The target is the coxsackievirus and adenovirus receptor homolog of catfishes (Siluroidei), and the binder is a helical minibinder of 72 residues. All structures and binding outcomes described here are computed, and none is measured.

Target sequence: MNVSWIFFTFLLLIHTVPVQSVEGFIGESVILPCTFTQNPPVVFWRDEGTRTVCDISGGEASFDEQHSNYKHRVQIFPSKIKEGNFSIKLSNLQHSDGGTYTCTDPSKGLDQQVQLKVEEKPTTPEGKGRRVTPESTSTQRNGDSPRRADDLLTFLLGCALLYSLTF

Starting binder: MHEYRKIYKILKKIYKILEKKATKKSLMQLSYGRGLLKMLKKEIKKGGSKENIEMIIEYIIKIYEKIIKLQQ

Computed backbone of the complex, before any changes:
């Protein structure tokens, strides 16, 4: 029983490998990460409404089927594509950009999901005054990392608690 | 001659049939099929290699098989 439950929980954890999360502020840019172990010849980027963000073929981006919401706001990194890195940059973030994005290798049916959270910049205590220091612009911002660590910590604490109750 | 253009036209007609039968489950795969059809058209127009054209055709066929399964 206990071994079967741990095994089942482990299978659920493998099956629910954490979706990558990124955070950005309105008007700024964010990187949506996607990496494959092989270099697939075709990769599709879609939002949760199945709208086309861009299509990547032969190391080049195609915007022919791109939804108008993303027009002129999406860049690829051609030098990284040779390494199997199909990450894209989404610029001039809008509140409506928030949601889940899927990066897919259609030949193998493999996809990766990225959750994008778009926030407004905090206001100062004195209203819309300016703090022109790097700390105020970078503080509390998850432009590049910390929220993933918090999600992972919460997940590990949940696993540890479950293990303690089982054993 | 341009047998690939005939194949493209057939694949486009099939896509329209699949699109009319779309379900919530098949919408994402339909979006992939639309992207692949566009890639195929462009590759044929620029005179791309036989290998590239046939690779894209193979992907389209696989996507269509998935769509049909999802729409049963």
């Amino acid at each position: 029983m206990n071994v079967s439950w741990i095994f089942f929980t482990f299978l659920l954890l493998i099956h629910t490998v954490p979706v990558q999360s990124v955070e950005g502020f309105i008007g700024e840019s964010v990187i949506l990460p996607c990496t494959f172990t092989q270099n697939p010849p075709v990769v599709f980027w879609r939002d949760e409404g199945t709208r086309t963000v861009c299509d990547i073929s032969g190391g080049e981006a195609s915007f022919d089927e791109q939804h108008s919401n993303y027009k002129h706001r999406v860049q690829i990194f051609p030098s990284k594509i040779k390494e199997g890195n199909f990450s894209i940059k989404l610029s001039n973030l809008q509140h409506s950009d928030g949601g889940t994005y899927t990066c897919t290798d259609p030949s193998k049916g493999l996809d990766q999901q990225v959750q994008l959270k778009v926030e407004e910049k905090p206001t100062t205590p004195e209203g819309k005054g300016r703090r022109v220091t790097p700390e105020s612009t970078s503080t509390q911002r998850n432009g590049d990392s910390p929220r993933r660590a918090d999600d992972l910590l919460t997940f590990l604490l949940g696993c540890a608690l479950l293990y303690s109750l089982t054993f | 001659m341009h047998e690939y253009r005939k194949i493209y036209k057939i694949l486009k007609k099939i896509y329209k049939i699949l699109e009319k039968k779309a379900t919530k489950k098949s919408l994402m795969q339909l979006s992939y099929g639309r992207g692949l059809l566009k890639m195929l058209k462009k590759e044929i127009k620029k005179g791309g290699s036989k290998e590239n054209i046939e690779m894209i055709i193979e992907y389209i066929i696989k996507i269509y098989e998935k769509i049909i399964k999802l729409q049963q």

The site on the target consists of the strand residues V42, F44, R46, D47, D55, S57, S62, T102 and T104, together with the loop residues P41, T50, T52, D64, E65, P106 and S107. The binder meets it with helices 2 and 3. Each variant is made from, and compared with, the best design so far, called the template. Mutated positions always belong to the binder.

## Variant 1

I56, in binder helix 3, has no lasting contact with the target. Does I to Y at position 56 improve predicted complementarity at the interface?

Result: Yes, predicted binding improves, and this variant becomes the template. The binder shifts, and Y56 forms a hydrogen bond with the target's S57. The longer side chain probably helps by carrying a hydroxyl to a partner that isoleucine cannot use.

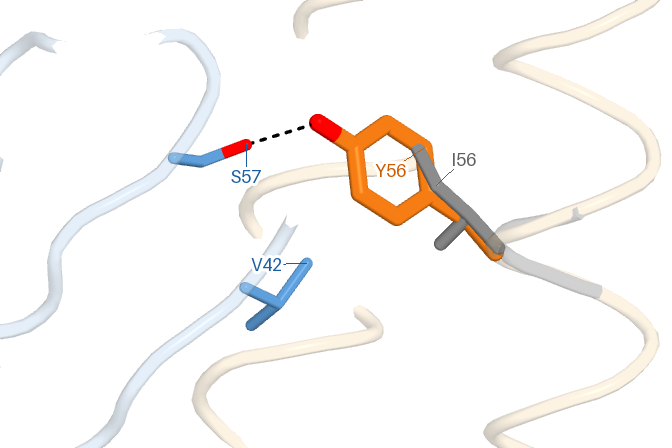
I to Y at position 56 near target V42 and S57, with the old binder laid onto the new pose, the old side chain gray, the new one orange and target residues blue. Throughout, dashed lines are the polar contacts of just the one model drawn; only those that persist from model to model count as bonds in the text.

## Variant 2

M39, in helix 2, lies against the target's V42, F44, D55 and S57. Is the variant with M to Y at position 39 predicted to bind more strongly?

Result: No, it appears to bind far more weakly. Y39 touches target F44, D55, S57 and S62, hydrogen bonding to D55 and S62. The binder moves, and target V42 trades binder positions 39 and 59 for Y56. The new bonds may not repay the cost of burying a polar group.

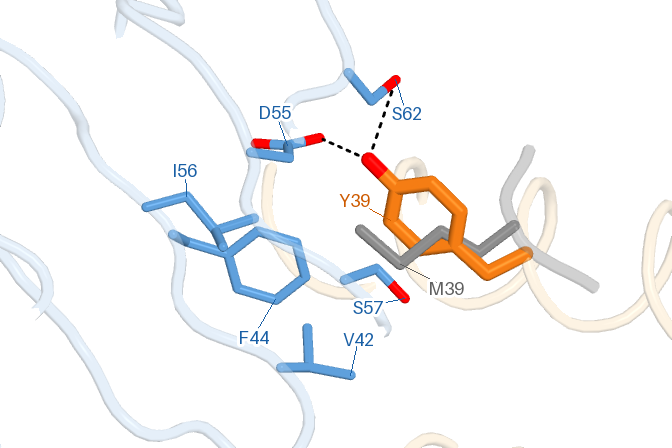
M to Y at position 39, with target V42, F44, D55, I56, S57 and S62.

## Variant 3

I7 sits in helix 1 and makes no steady contact with the target. Is modelled binding enhanced by I to L at position 7?

Result: No, it is essentially unaltered, and the template stays. L7 also finds no partner, while binder S31 loses its packing against target R46. A conservative swap outside the interface seems to matter little.

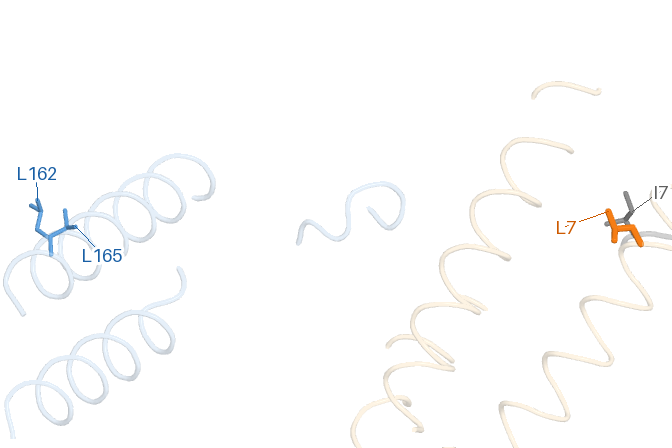
I to L at position 7, with target L162 and L165.

## Variant 4

L36, in helix 2, rests on the target's F44. Before it goes on an order sheet, is L to F at position 36 expected to hurt binding?

Result: Yes, predicted binding suffers. F36 reaches target V42 and P106 as well as F44, but the binder shifts and its Y59 leaves V42. The larger ring may crowd a patch that leucine already fills well.

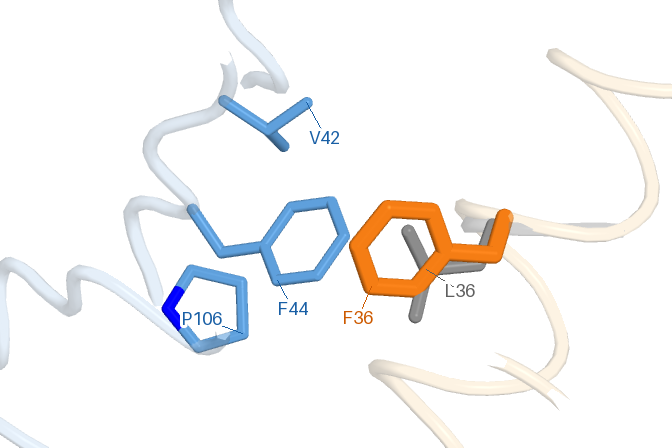
L to F at position 36, with target V42, F44 and P106.

## Variant 5

Q29 is in helix 2 but has no regular partner on the target. Does Q to E at position 29 give the target a stronger predicted partner than the template?

Result: No, an equivalent one, so the template is kept. The pose changes, but E29 stays clear of the target, which probably explains why the added charge is tolerated.

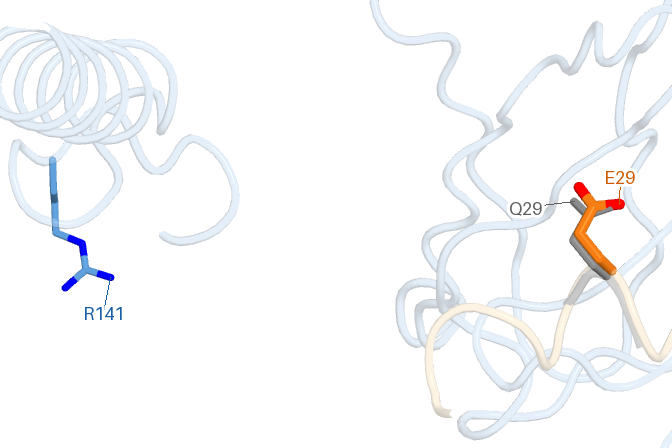
Q to E at position 29, with target R141.

## Variant 6

The template still has M39 against target V42, F44, D55 and S57. Is the variant with M to F at position 39 predicted to bind less or more avidly?

Result: More avidly, and it becomes the template. F39 gives up V42 but spreads across target F44, D55, I56, S57 and S62. Since tyrosine differs only by its hydroxyl and fares much worse, this spot seems to favor a broad, wholly nonpolar ring.

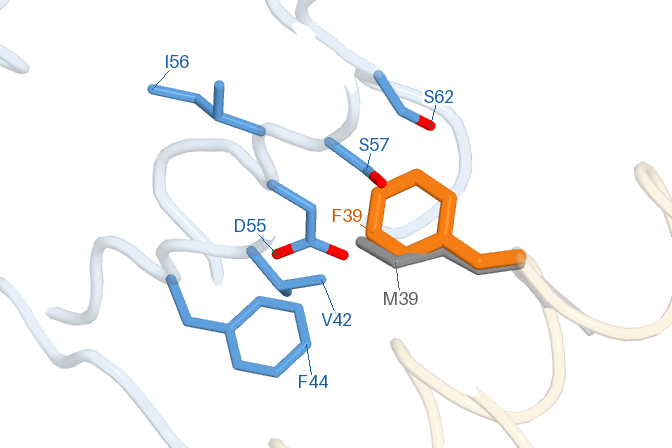
M to F at position 39, with target V42, F44, D55, I56, S57 and S62.

## Variant 7

Binder F39 now covers target F44, D55, I56, S57 and S62. Does F to Q at position 39 improve the modelled fit?

Result: No, predicted binding worsens sharply. The binder shifts, and Q39 is left with just a hydrogen bond to target S62. As with tyrosine, polar bonding here appears to be a poor substitute for nonpolar packing.

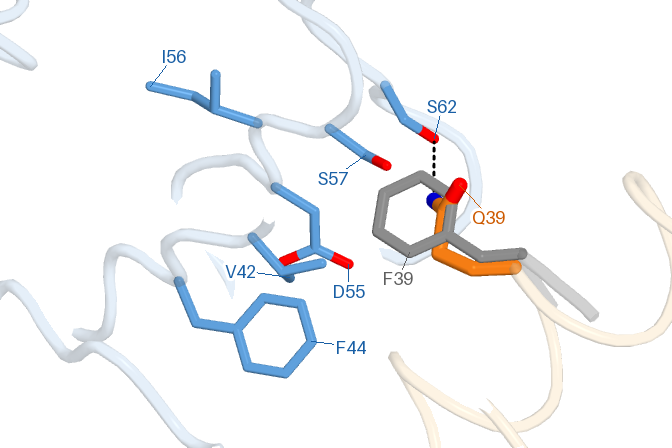
F to Q at position 39, with target V42, F44, D55, I56, S57 and S62.

## Variant 8

In helix 2, Y32 contacts target F44, R46 and T104, hydrogen bonding to T104, while G35 only grazes F44 and D55. In helix 3, Y59 meets target P41, V42 and S107. Is a variant with Y to H at position 32, G to Q at position 35 and Y to L at position 59 predicted to bind more strongly?

Result: Yes, it appears to bind more strongly, and all three mutations enter the template. H32 keeps the same neighbors without the hydrogen bond, Q35 lies against target F44, D55 and E65, and L59 meets V42, P106 and S107. Binder K62 gains a hydrogen bond to the backbone of target S107, while F39 loses touch with target F44 and I56. Filling the space beside glycine may help, as may a closer fit at the target's loop, but no mutation can be credited alone.

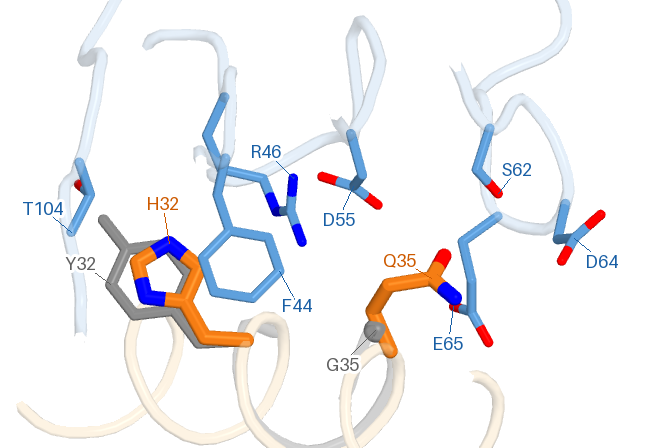
Y to H at position 32 and G to Q at position 35, with target F44, R46, D55, S62, D64, E65 and T104.

## Variant 9

Binder K42, in helix 2, forms a salt bridge with target D64. Is predicted binding enhanced by K to N at position 42?

Result: No, it is essentially unaltered, and the template stands. N42 only brushes D64, and binder L59 slips off target P106. The salt bridge seems to contribute little, perhaps because water competes for both charges.

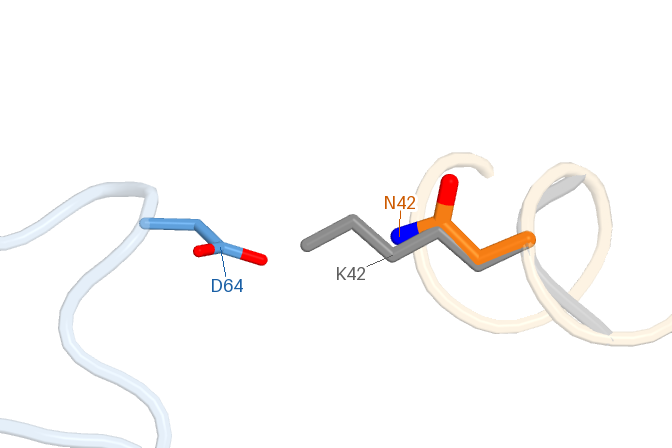
K to N at position 42 near target D64, with the old binder laid onto the new pose.

## Variant 10

K38, in helix 2, lies against target E65 and forms a salt bridge with it. Would K to R at position 38 be expected to hurt binding?

Result: No, it is predicted to be essentially neutral and is not carried forward. R38 keeps both interactions, although binder S31 loses its backbone hydrogen bond with target R46. Either positive side chain seems to suit E65.

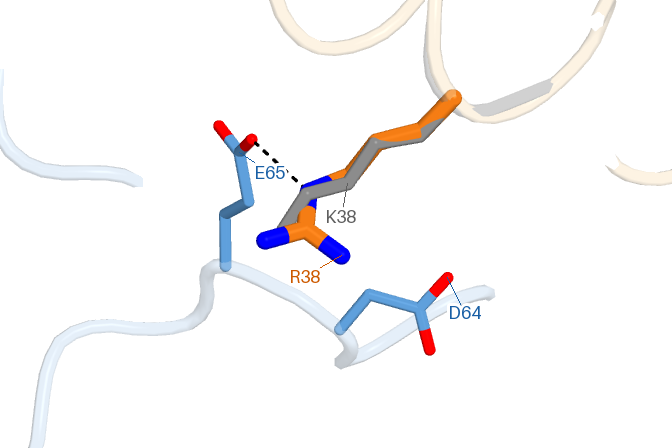
K to R at position 38, with target D64 and E65.

## Variant 11

Binder H32 touches target F44, R46 and T104, while R34 and K38, also in helix 2, both press against target E65 and form salt bridges with it. Do H to K at position 32, R to H at position 34 and K to E at position 38 together give the target a stronger predicted partner?

Result: No, a much weaker one. K32 keeps F44 and hydrogen bonds to T104, but leaves R46. H34 touches and hydrogen bonds to E65, while E38 sets a negative charge beside it. Binder S31 also loses its backbone hydrogen bond with R46. Trading salt bridges for repulsion is a likely cause, though the three effects cannot be separated.

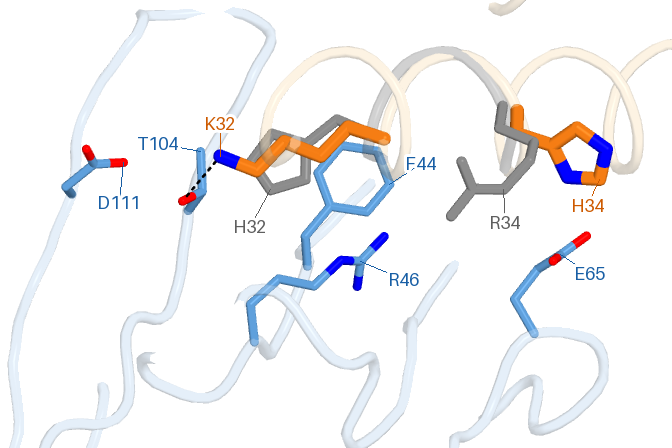
H to K at position 32 and R to H at position 34, with target F44, R46, E65, T104 and D111.

## Variant 12

The template's K42 pairs with target D64. With K to R at position 42, is the binder modelled to bind less or more avidly?

Result: About equally avidly, so lysine stays. R42 preserves the salt bridge. Binder Q35 gains packing and a hydrogen bond with D64, while S31 loses its backbone hydrogen bond with target R46. These changes may offset each other, or each may matter little.

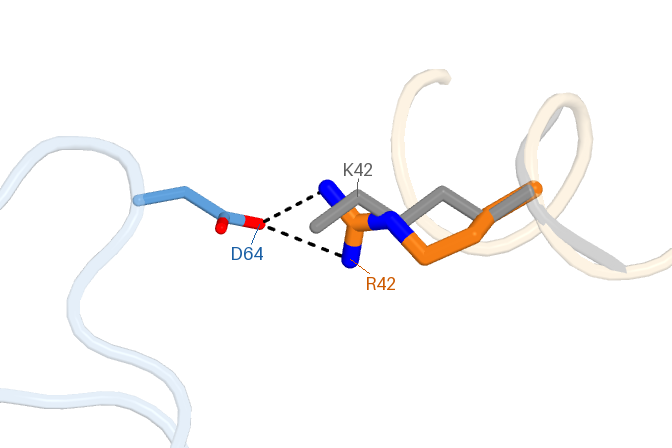
K to R at position 42, with target D64.

## Variant 13

Binder S31, in helix 2, nestles against target R46 and hydrogen bonds with it, partly through backbone. L36 rests on target F44, and L59 on V42, P106 and S107. Do S to F at position 31, L to A at position 36 and L to P at position 59 improve predicted complementarity?

Result: No, predicted binding worsens greatly. F31 and A36 have no steady partners, and P59 merely skims target P41, P106 and S107. The binder shifts, its M28 and H32 leave R46, and its R34 stops packing against E65. New hydrogen bonds from Q35 to target D55 and D64, and a contact between F39 and target V42, do not compensate. Bulk at 31, a gap at 36 and a helix-distorting proline at 59 could each contribute.

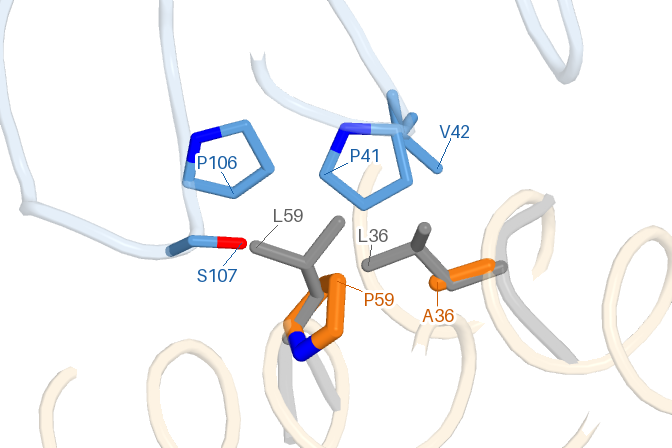
L to P at position 59 and L to A at position 36 near target P41, V42, P106 and S107, with the old binder laid onto the new pose.

## Variant 14

Binder K62, in helix 3, hydrogen bonds to the backbone of target S107. Is the variant with K to T at position 62 predicted to bind more strongly?

Result: No, it appears comparable, and the template is unchanged. The shorter T62 has no steady contact, suggesting that the flexible lysine's bond adds little.

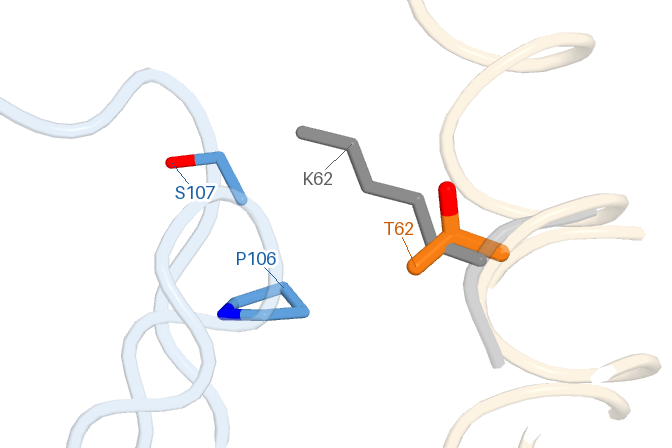
K to T at position 62, with target P106 and S107.

## Variant 15

Binder R34 lies along target E65 and forms a salt bridge with it. Is computed binding enhanced by R to E at position 34?

Result: No, it is diminished. E34 still touches E65, but now carries the same charge, and binder M55 gains contact with target V42. Replacing attraction with repulsion probably accounts for the loss.

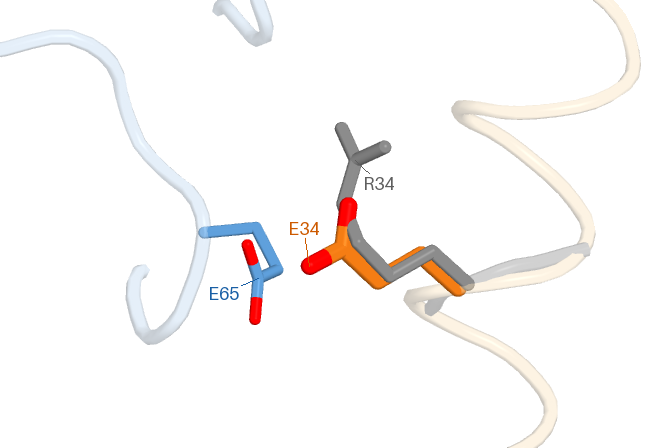
R to E at position 34, with target E65.

## Variant 16

Binder K42 still forms its salt bridge with target D64. Is K to W at position 42 expected to hurt binding?

Result: No, the predicted effect is essentially neutral, and lysine is retained. W42 makes no lasting contact. With asparagine and arginine also comparable, this position appears to be permissive.

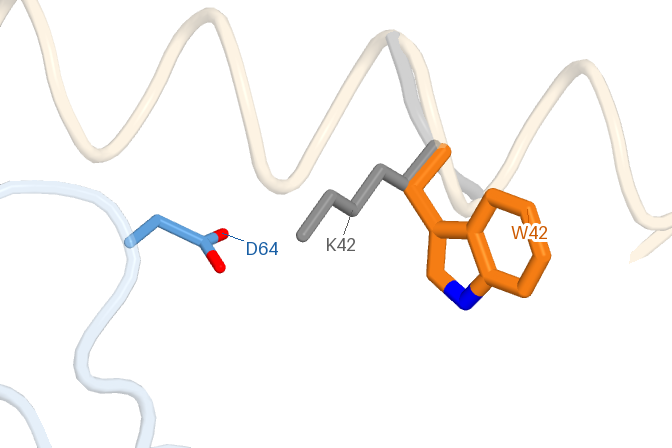
K to W at position 42, with target D64.

## Variant 17

L27, in helix 2, makes only glancing contact with target T50. Does L to M at position 27 give the target a stronger predicted partner?

Result: No, an equivalent one, and the template stays. M27 has no steady contact, and the marginal one it gives up is probably worth little.

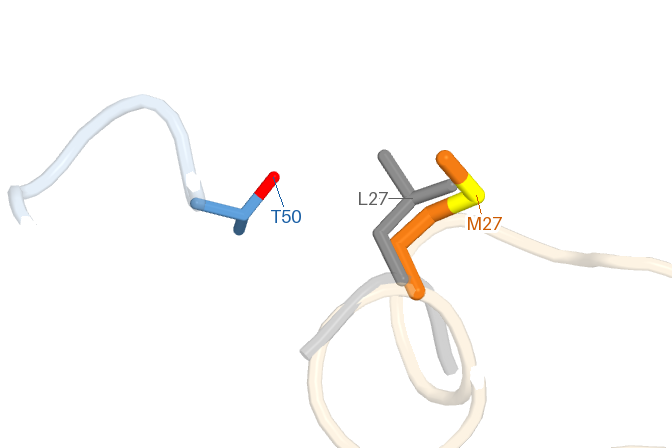
L to M at position 27, with target T50.

## What the target wants

The best design is variant 8. It carries I to Y at position 56, M to F at position 39, Y to H at position 32, G to Q at position 35 and Y to L at position 59. It is predicted to bind far better than the starting design, and its interface is modelled with confidence.

Final binder: MHEYRKIYKILKKIYKILEKKATKKSLMQLSHGRQLLKFLKKEIKKGGSKENIEMYIELIIKIYEKIIKLQQ

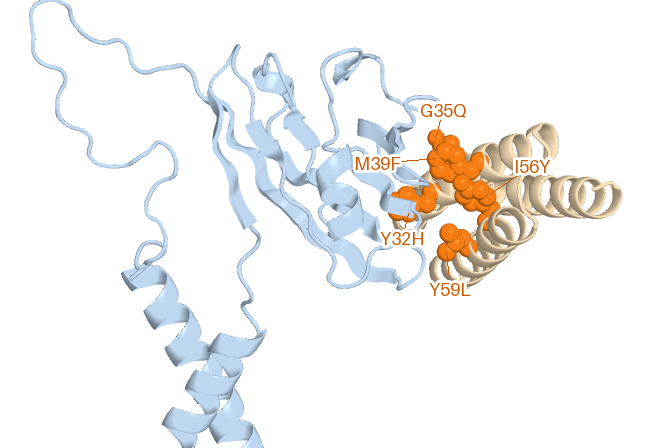
The whole final complex, with the target pale blue, the binder pale orange and side chains that differ from the start as orange spheres.

The predictions favor a helix 2 that surrounds the target's F44 with H32, Q35 and L36, and sets a nonpolar ring, F39, against target S57 and S62. Binder M28 and S31 meet target R46, though S31 is only ever changed alongside other residues. From helix 3, the predictions favor Y56, hydrogen bonded to target S57, and L59 beside target V42, P106 and S107, with binder M55 resting on P41. Support for H32, Q35 and L59 applies to them as a set.

Near target E65, the predictions favor positive charge: arginine at binder position 34 and, with less direct support, lysine or arginine at 38. Binder positions 7, 27, 29, 42 and 62 tolerate the substitutions tried.

The predictions disfavor tyrosine or glutamine at 39, phenylalanine at 36, acidic residues facing E65, and the combination of bulk at 31, alanine at 36 and proline at 59. Extra contacts or hydrogen bonds alone do not ensure better predicted binding to this target.